Interviewer: What surface of the target does the binder cover?

Designer: The target is an AIG2-like family protein, and the binder, a nanobody, covers a patch of aromatic side chains bordered by charged residues and a proline-containing loop. All structures and binding outcomes here are computed, not measured.

Interviewer: The target sequence is: MYYFGYCTWLHDVELRRFMPEAKVITTGRAPNHKLQFHAAAGRSDRGWCHLNDINEAWGTAALGIVVEHPPKHFEEDYDDFERCFLTVLGDDGKTYDCWTYRMSNPGQPMRPPNFYWQHIPDGMVEQQLPQDYIDSVRATYEAAAPCPRADRPNPSAIPGRGADTR

The starting nanobody is: QVQLVESGGGLVQSGDSLRLSCTASGRWSLFDETGWYRQAPGKRRELVADIYLDGDINYADSVKGRFTISRDNTKDTVYLQMNSLKPEDTAVYYCNADSFTFGVDYWGKGTQVTVSS

Structure prediction before any mutation:
Amino acid sequence: MYYFGYCTWLHDVELRRFMPEAKVITTGRAPNHKLQFHAAAGRSDRGWCHLNDINEAWGTAALGIVVEHPPKHFEEDYDDFERCFLTVLGDDGKTYDCWTYRMSNPGQPMRPPNFYWQHIPDGMVEQQLPQDYIDSVRATYEAAAPCPRADRPNPSAIPGRGADTR
Amino acid sequence: QVQLVESGGGLVQSGDSLRLSCTASGRWSLFDETGWYRQAPGKRRELVADIYLDGDINYADSVKGRFTISRDNTKDTVYLQMNSLKPEDTAVYYCNADSFTFGVDYWGKGTQVTVSS
């Protein structure tokens, strides 16, 4: 099974930080999915990428990369993220059964912090994704609520992490 | 499951040096930020030093010029070199690692540093 990279791992430097041996097979599209940006439900501290598959996702596609997944780096146990499974239509003309991360319980639309966000347009340019897609993702980002702490957070200063993480 | 293990604490004299180490058991690539906090009895846990993946470093004012944090990604380890130790540095020192990507953080169980006058 392959991994579908649609967010920060489009940017090779960030992909390699998590998957040093990853092999990018092709670019491709996931029909009826849309990249959006949300805080986790009940939180307001920052946004993340979410891969939406309902409502406005219908009739559109998320673009990304198909990655040969080495089995050793992806063990679950993230409270705000789930693995989901999807079919990706590769630009090489092949179909791929993929998994990816998406938010378990997306809350309000919210921009991710700058260090996270920077990988997304840079990765899309690096992967030569169509400019109209890149523009649409930027528009989605700009329409989301501003990140309260857009700069790199100090862990002790992150709301809800230092005092009440349960 | 990630576990952070501190080592290098102990009892030393004022003016001595110690080097703390913190090693992660798996998933080192998750961590955007690693650092050291300390807690003296009856006091709140305070930041001592942290280091970001891009090399940015922050120190508490009370340790600037005496302590040095460093990170070795090939050994999945973060270090705190503590020079010119003072009795007020006495505390339990905790390793912390944070994944900003996944919004999770991890803490070690701590190591005791005691500085006698």
């Amino acid at each position: 099974m392959y991994y579908f990279g649609y967010c920060t791992w489009l940017h090779d430097v960030e992909l390699r930080r998590f998957m040093p041996e990853a092999k990018v097979i092709t670019t491709g599209r996931a029909p009826n999915h849309k990249l959006q940006f949300h805080a986790a439900a009940g939180r307001s501290d920052r946004g993340w990428c979410h891969l939406n598959d309902i409502n406005e996702a219908w009739g559109t596609a998320a673009l990304g990369i198909v990655v040969e997944h080495p089995p050793k780096h992806f063990e679950e146990d993230y409270d705000d993220f789930e693995r989901c499974f999807l079919t990706v239509l590769g630009d090489d003309g092949k179909t791929y059964d993929c998994w990816t991360y998406r938010m378990s319980n997306p809350g309000q639309p919210m921009r991710p912090p700058n260090f996270y966000w920077q990988h997304i347009p840079d990765g899309m340019v690096e992967q030569q994704l169509p400019q109209d897609y890149i523009d649409s993702v930027r528009a989605t980002y700009e329409a989301a609520a501003p990140c309260p702490r857009a700069d790199r957070p100090n862990p002790s200063a992150i709301p809800g992490r230092g005092a009440d993480t349960r | 499951q990630v576990q952070l293990v501190e080592s290098g604490g102990g009892l030393v004299q004022s003016g001595d040096s110690l080097r703390l180490s913190c090693t992660a058991s798996g998933r080192w690539s998750l961590f955007d930020e690693t650092g050291w906090y300390r807690q003296a009895p009856g006091k709140r846990r305070e930041l001592v030093a942290d280091i970001y993946l891009d090399g940015d470093i922050n120190y508490a004012d009370s340790v600037k010029g005496r302590f040095t944090i460093s990170r070795d990604n090939t050994k999945d380890t973060v270090y705190l070199q503590m020079n010119s130790l003072k009795p007020e540095d006495t505390a339990v020192y905790y390793c912390n690692a944070d994944s900003f990507t996944f919004g999770v953080d991890y803490w070690g169980k701590g190591t005791q540093v005691t500085v006698s006058s």

Numbering runs sequentially along each chain, without an antibody scheme. The first trial is G103N in the binder's CDR3, where glycine only grazes target W48. Does the variant lose affinity?

Designer: No, it gains predicted affinity. Asparagine rests against target W48 and hydrogen-bonds to D80, probably using space that glycine leaves empty. Binder F102 also picks up target F74. This becomes the parent sequence, on which further edits are made.

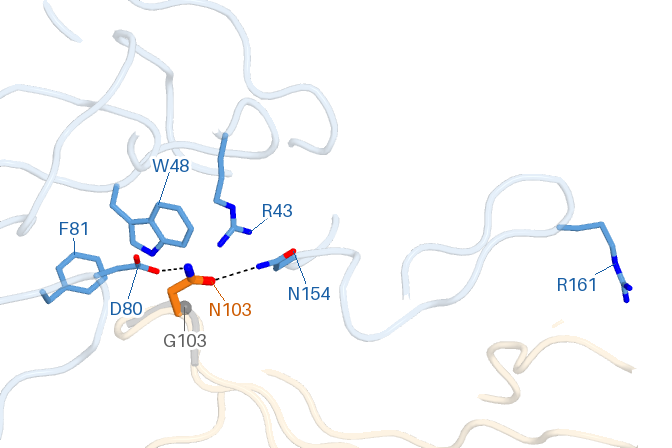
G103N near target W48 and D80, with the old side chain gray, the new one orange and target residues blue. Each close-up shows one of several predicted models, with close polar atoms joined by dashes; the text follows the consensus of the predictions, so the two can differ.

Interviewer: Next come F31L in CDR1 and N58D in CDR2, where the old residues just brush target R17 and R152, respectively. What's the effect on binding?

Designer: Neutral, as predicted. The pose shifts, but both new side chains remain at the margin of the interface, which may be why little changes. Neither edit is kept.

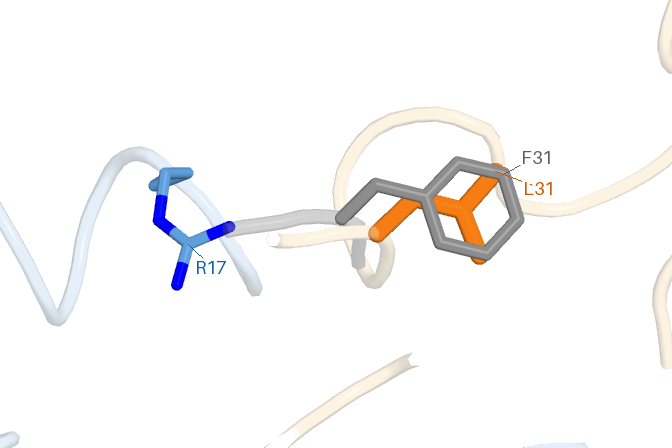
F31L beside target R17.

Interviewer: Now L53R with D98E. The CDR2 leucine lies against target R17, and the CDR3 aspartate hardly reaches target R46. Characterise the outcome.

Designer: Improved predicted binding, and both edits are kept. Glutamate, one carbon longer, forms a salt bridge with target R46. Binder R53 still lies against target R17 despite their shared positive charge. The bridge is a plausible reason, but the trial doesn't separate the edits.

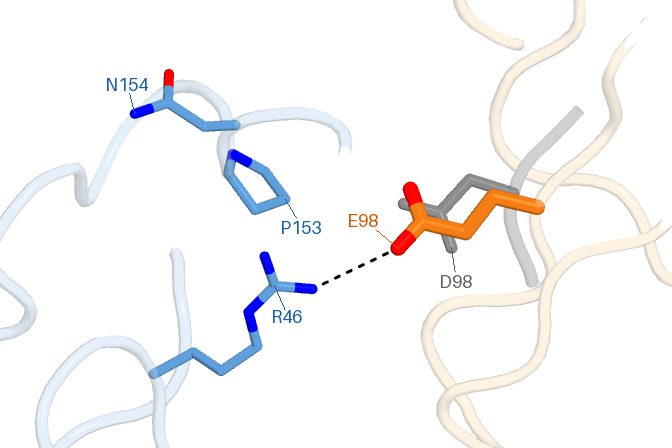
D98E with target R46, P153 and N154.

Interviewer: Take D56S with F100H. Binder D56 forms a salt bridge with target R152. Binder F100 nestles among target R46, W48, P113, F115 and Y116, with a backbone hydrogen bond to W48. Does this variant lose affinity?

Designer: Yes, the predicted loss is large, so the parent sequence stays. No reliable pose emerges from which to read new contacts. Losing the bridge could hurt, as could putting a smaller, more polar ring into a largely aromatic pocket.

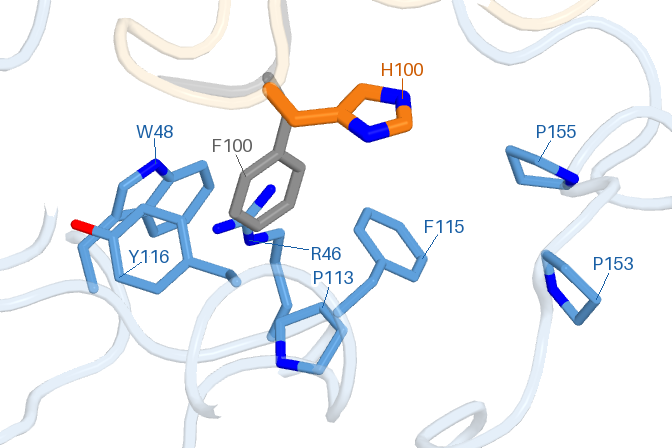
F100H among target R46, W48, P113, F115 and Y116.

Interviewer: Then L30V with N103D. In CDR1, L30 touches target F18 and its backbone bonds to R17. Binder N103 has its contacts with target W48 and D80. What's the effect?

Designer: Positive for modelled binding, and both join the parent sequence. V30 keeps leucine's contacts. D103 stays against target W48 and forms salt bridges with R43, R46 and R161, a positive cluster that probably outweighs repulsion from nearby target D45. The pose shifts: binder Y52 gains a hydrogen bond to target N154, while binder D54 and E98 lose their salt bridges. This trial alone can't divide the credit.

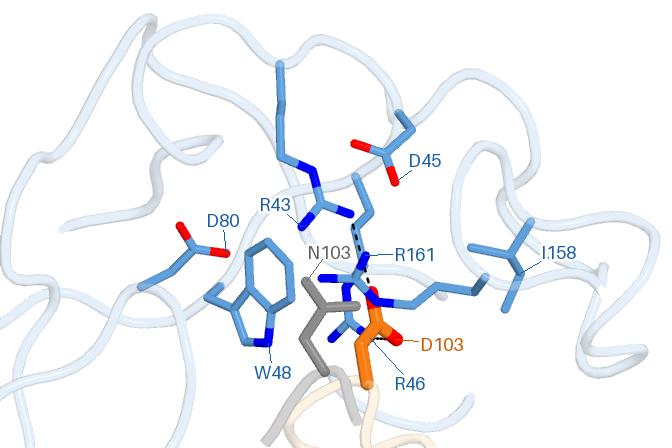
N103D with target R43, D45, R46, W48 and R161.

Interviewer: Binder E98 now only skims target P155 and R161. How would you characterise the outcome of E98L?

Designer: Impaired binding in the prediction, so glutamate stays. Leucine settles against target R161, but binder Y52 loses its hold on target N154. A negative charge may suit these arginine-rich surroundings even without a direct bridge.

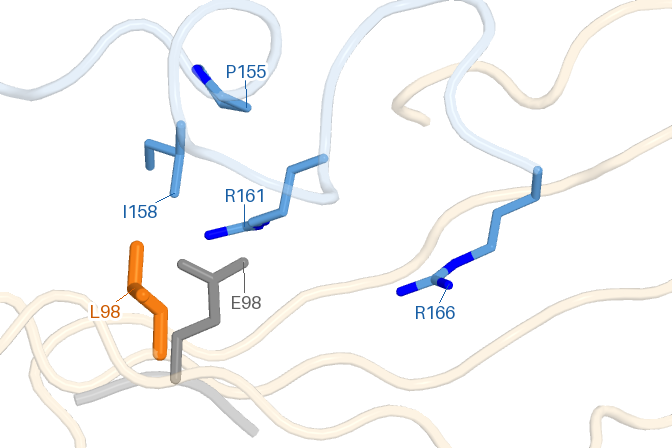
E98L near target P155, I158, R161 and R166.

Interviewer: Binder F31 makes only glancing contact with target R17. Does F31Y lose affinity?

Designer: Yes, predicted affinity falls, and the edit is dropped. Tyrosine is just as peripheral. Elsewhere, binder R27 trades its bonds to target E76 and Y78 for contacts with R17 and P20. That may matter, but the local contacts don't explain the loss.

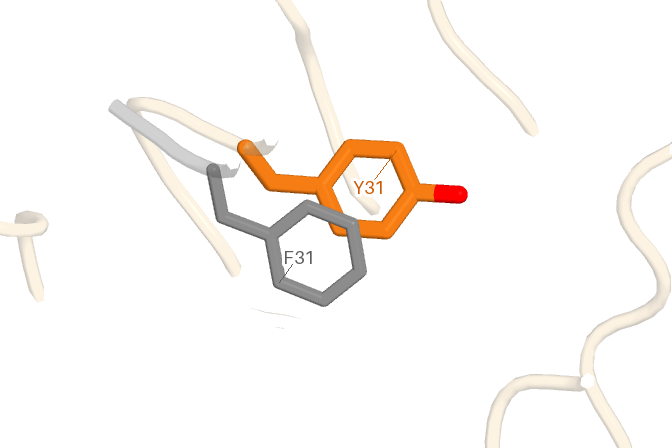
F31Y, with no target residue close enough to be drawn.

Interviewer: In CDR3, Y106 hydrogen-bonds to target E76. What's the effect of Y106R?

Designer: Strongly negative, by prediction, so tyrosine stays. Arginine might seem a natural partner for glutamate, yet it loses that contact and scarcely reaches target D77. The pose shifts, and binder R27 lets go of target E76 and Y78. Tyrosine's shape probably helps organise this edge of the interface.

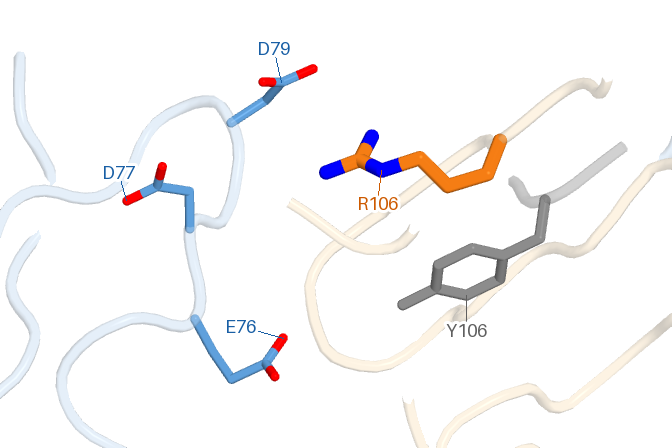
Y106R near target E76, D77 and D79.

Interviewer: Next is D103K, at the aspartate that bridges target R43, R46 and R161. Characterise that outcome.

Designer: Severely impaired predicted binding, and the parent sequence stands. The bridges and the packing against target W48 disappear, the pose moves, and lysine sits near the similarly charged R43. Together with the glycine and asparagine versions, this suggests a site that accepts a neutral polar group, favors an acid and repels a base.

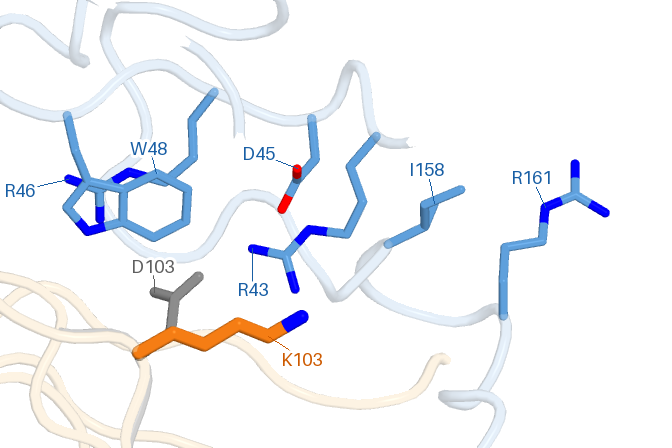
D103K among target R43, D45, R46, W48 and R161.

Interviewer: Consider F31D with T101S. Binder F31 is marginal, as before. Binder T101 hydrogen-bonds to target E14, touches F18 and Y116, and bonds through its backbone to W48. Is affinity lost?

Designer: Yes, computed affinity drops sharply, with no dependable pose, and neither edit is kept. Serine retains the hydroxyl but lacks threonine's methyl, which may be needed against the aromatic rings. The new charge at binder position 31 could also be responsible.

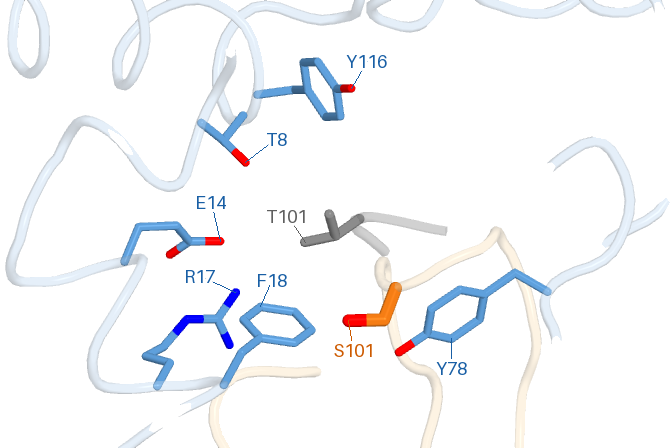
T101S laid onto the parent sequence's pose, near target E14, F18 and Y116.

Interviewer: V30L restores the original leucine. Valine touches target F18 and makes a backbone bond to R17. The effect?

Designer: Negative, in the prediction, so valine stays. Leucine keeps those contacts and adds packing against target R17, while binder R27 loses its bond to target Y78. This isolates a benefit of valine in the present background, perhaps because its compact, branched shape seats CDR1 better.

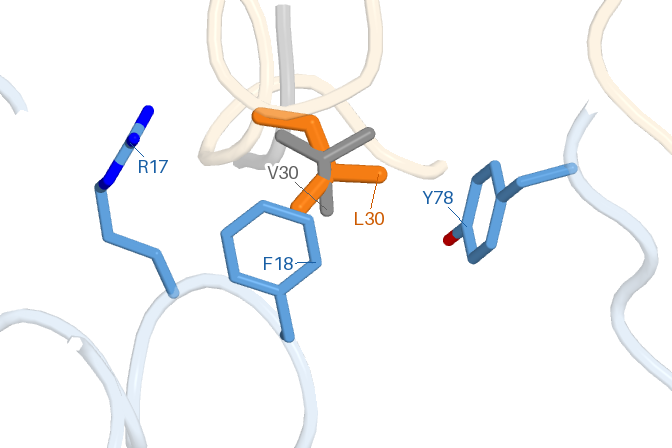
V30L with target R17, F18 and Y78.

Interviewer: Now F31I with D32F. Binder F31 grazes target R17, and binder D32 forms a salt bridge with it. How does binding fare?

Designer: It is predicted to be greatly impaired, and both edits are discarded. The variant can't be placed with confidence. Phenylalanine cannot replace the charge pairing, which is a likely cause, though isoleucine may contribute.

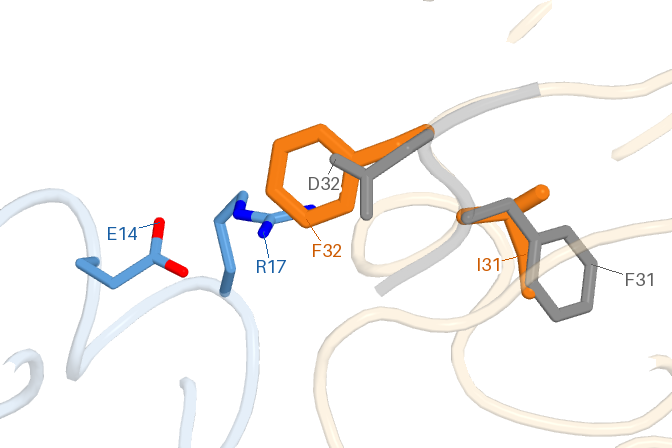
D32F and F31I laid onto the parent sequence's pose, beside target E14 and R17.

Interviewer: D32S changes only that partner of target R17. Does it lose affinity?

Designer: Yes, a large loss is predicted, again without a trustworthy pose, so aspartate stays. Since even a small polar replacement fares badly by itself, the missing charge is a likelier explanation than bulk alone.

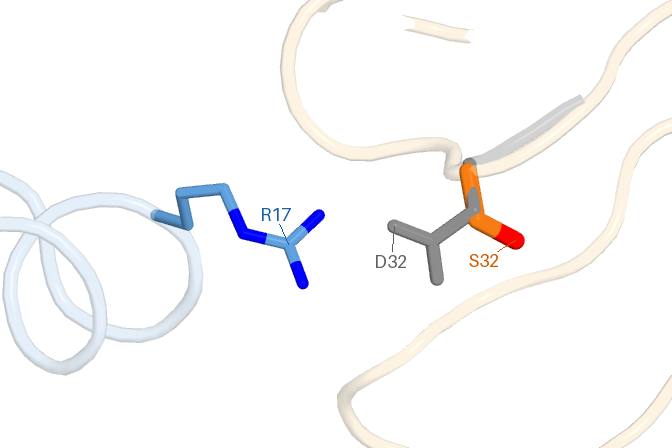
D32S laid onto the parent sequence's pose, beside target R17.

Interviewer: Then Y52T with T101D. In CDR2, Y52 lies along target P153 and N154, hydrogen-bonding to the latter. The side chain of binder T101 meets target E14, F18 and Y116. What's the effect?

Designer: Strongly negative for expected binding, so neither is carried forward. The pose is too uncertain to assign contacts. Aspartate would bring negative charge toward target E14, and threonine lacks tyrosine's reach, so either edit might account for it.

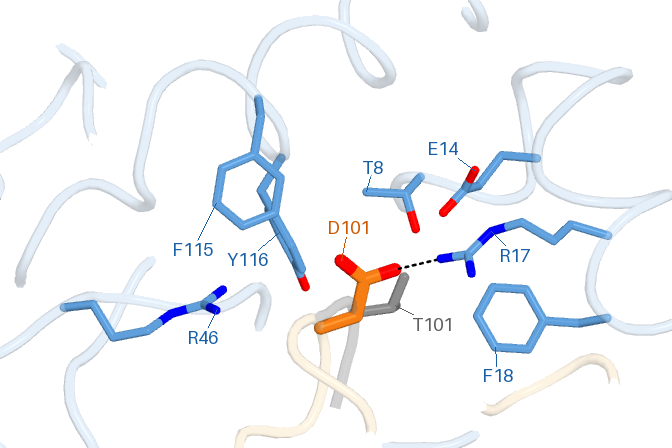
T101D near target E14, R17, F18 and Y116.

Interviewer: Binder R53 lies against target R17, positive beside positive. Characterise the outcome of R53W.

Designer: Badly impaired predicted binding, and arginine stays. Tryptophan still touches target R17, but the pose shifts, parting binder Y52 from target N154 and breaking the bond from binder R27 to target Y78. The rigid ring may fit less easily than leucine or flexible arginine.

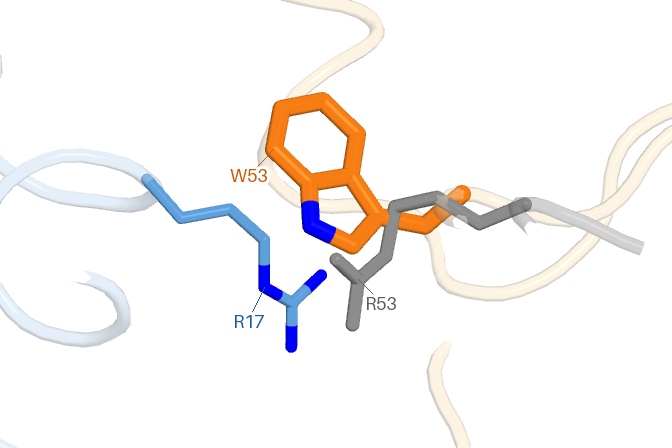
R53W beside target R17.

Interviewer: Which design comes out best overall?

Designer: The one carrying L30V, L53R, D98E and G103D. Its predicted binding is far better than the starting design's, with moderate confidence in the interface. Its sequence is: QVQLVESGGGLVQSGDSLRLSCTASGRWSVFDETGWYRQAPGKRRELVADIYRDGDINYADSVKGRFTISRDNTKDTVYLQMNSLKPEDTAVYYCNAESFTFDVDYWGKGTQVTVSS

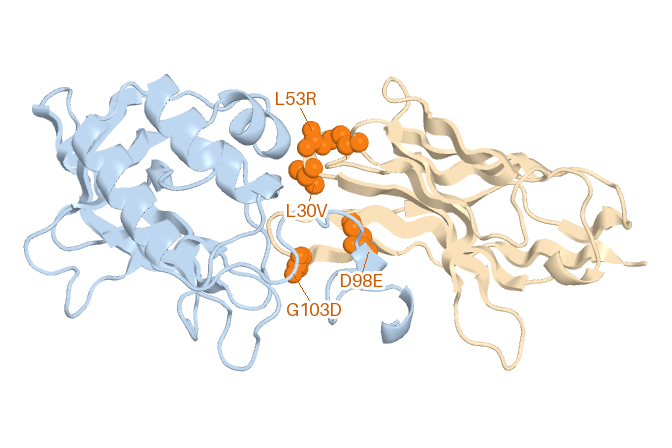
The whole final complex, with the target pale blue, the binder pale orange and side chains that differ from the start as orange spheres.

Interviewer: So what does this target want from a binder?

Designer: The predictions favor acids facing its arginines: binder D32 against target R17, and binder D103 against target R43, R46 and R161. They also favor a CDR3 that fills the aromatic patch. Binder F100 meets target F115, binder T101 meets target E14 and F18, and binder F102 lies among target W9, F18, Y78, F81 and Y101. That evidence is less direct, since F100 and T101 change only alongside other edits and F102 is never edited.

Around this core, the favored binder has compact V30, acidic E98 and flexible R53, with Y52 bonding to target N154, and R27 and Y106 holding target E76. The predictions argue against removing the acid at binder position 32, placing a positive charge at 103 or 106, or putting a bulky ring at 53.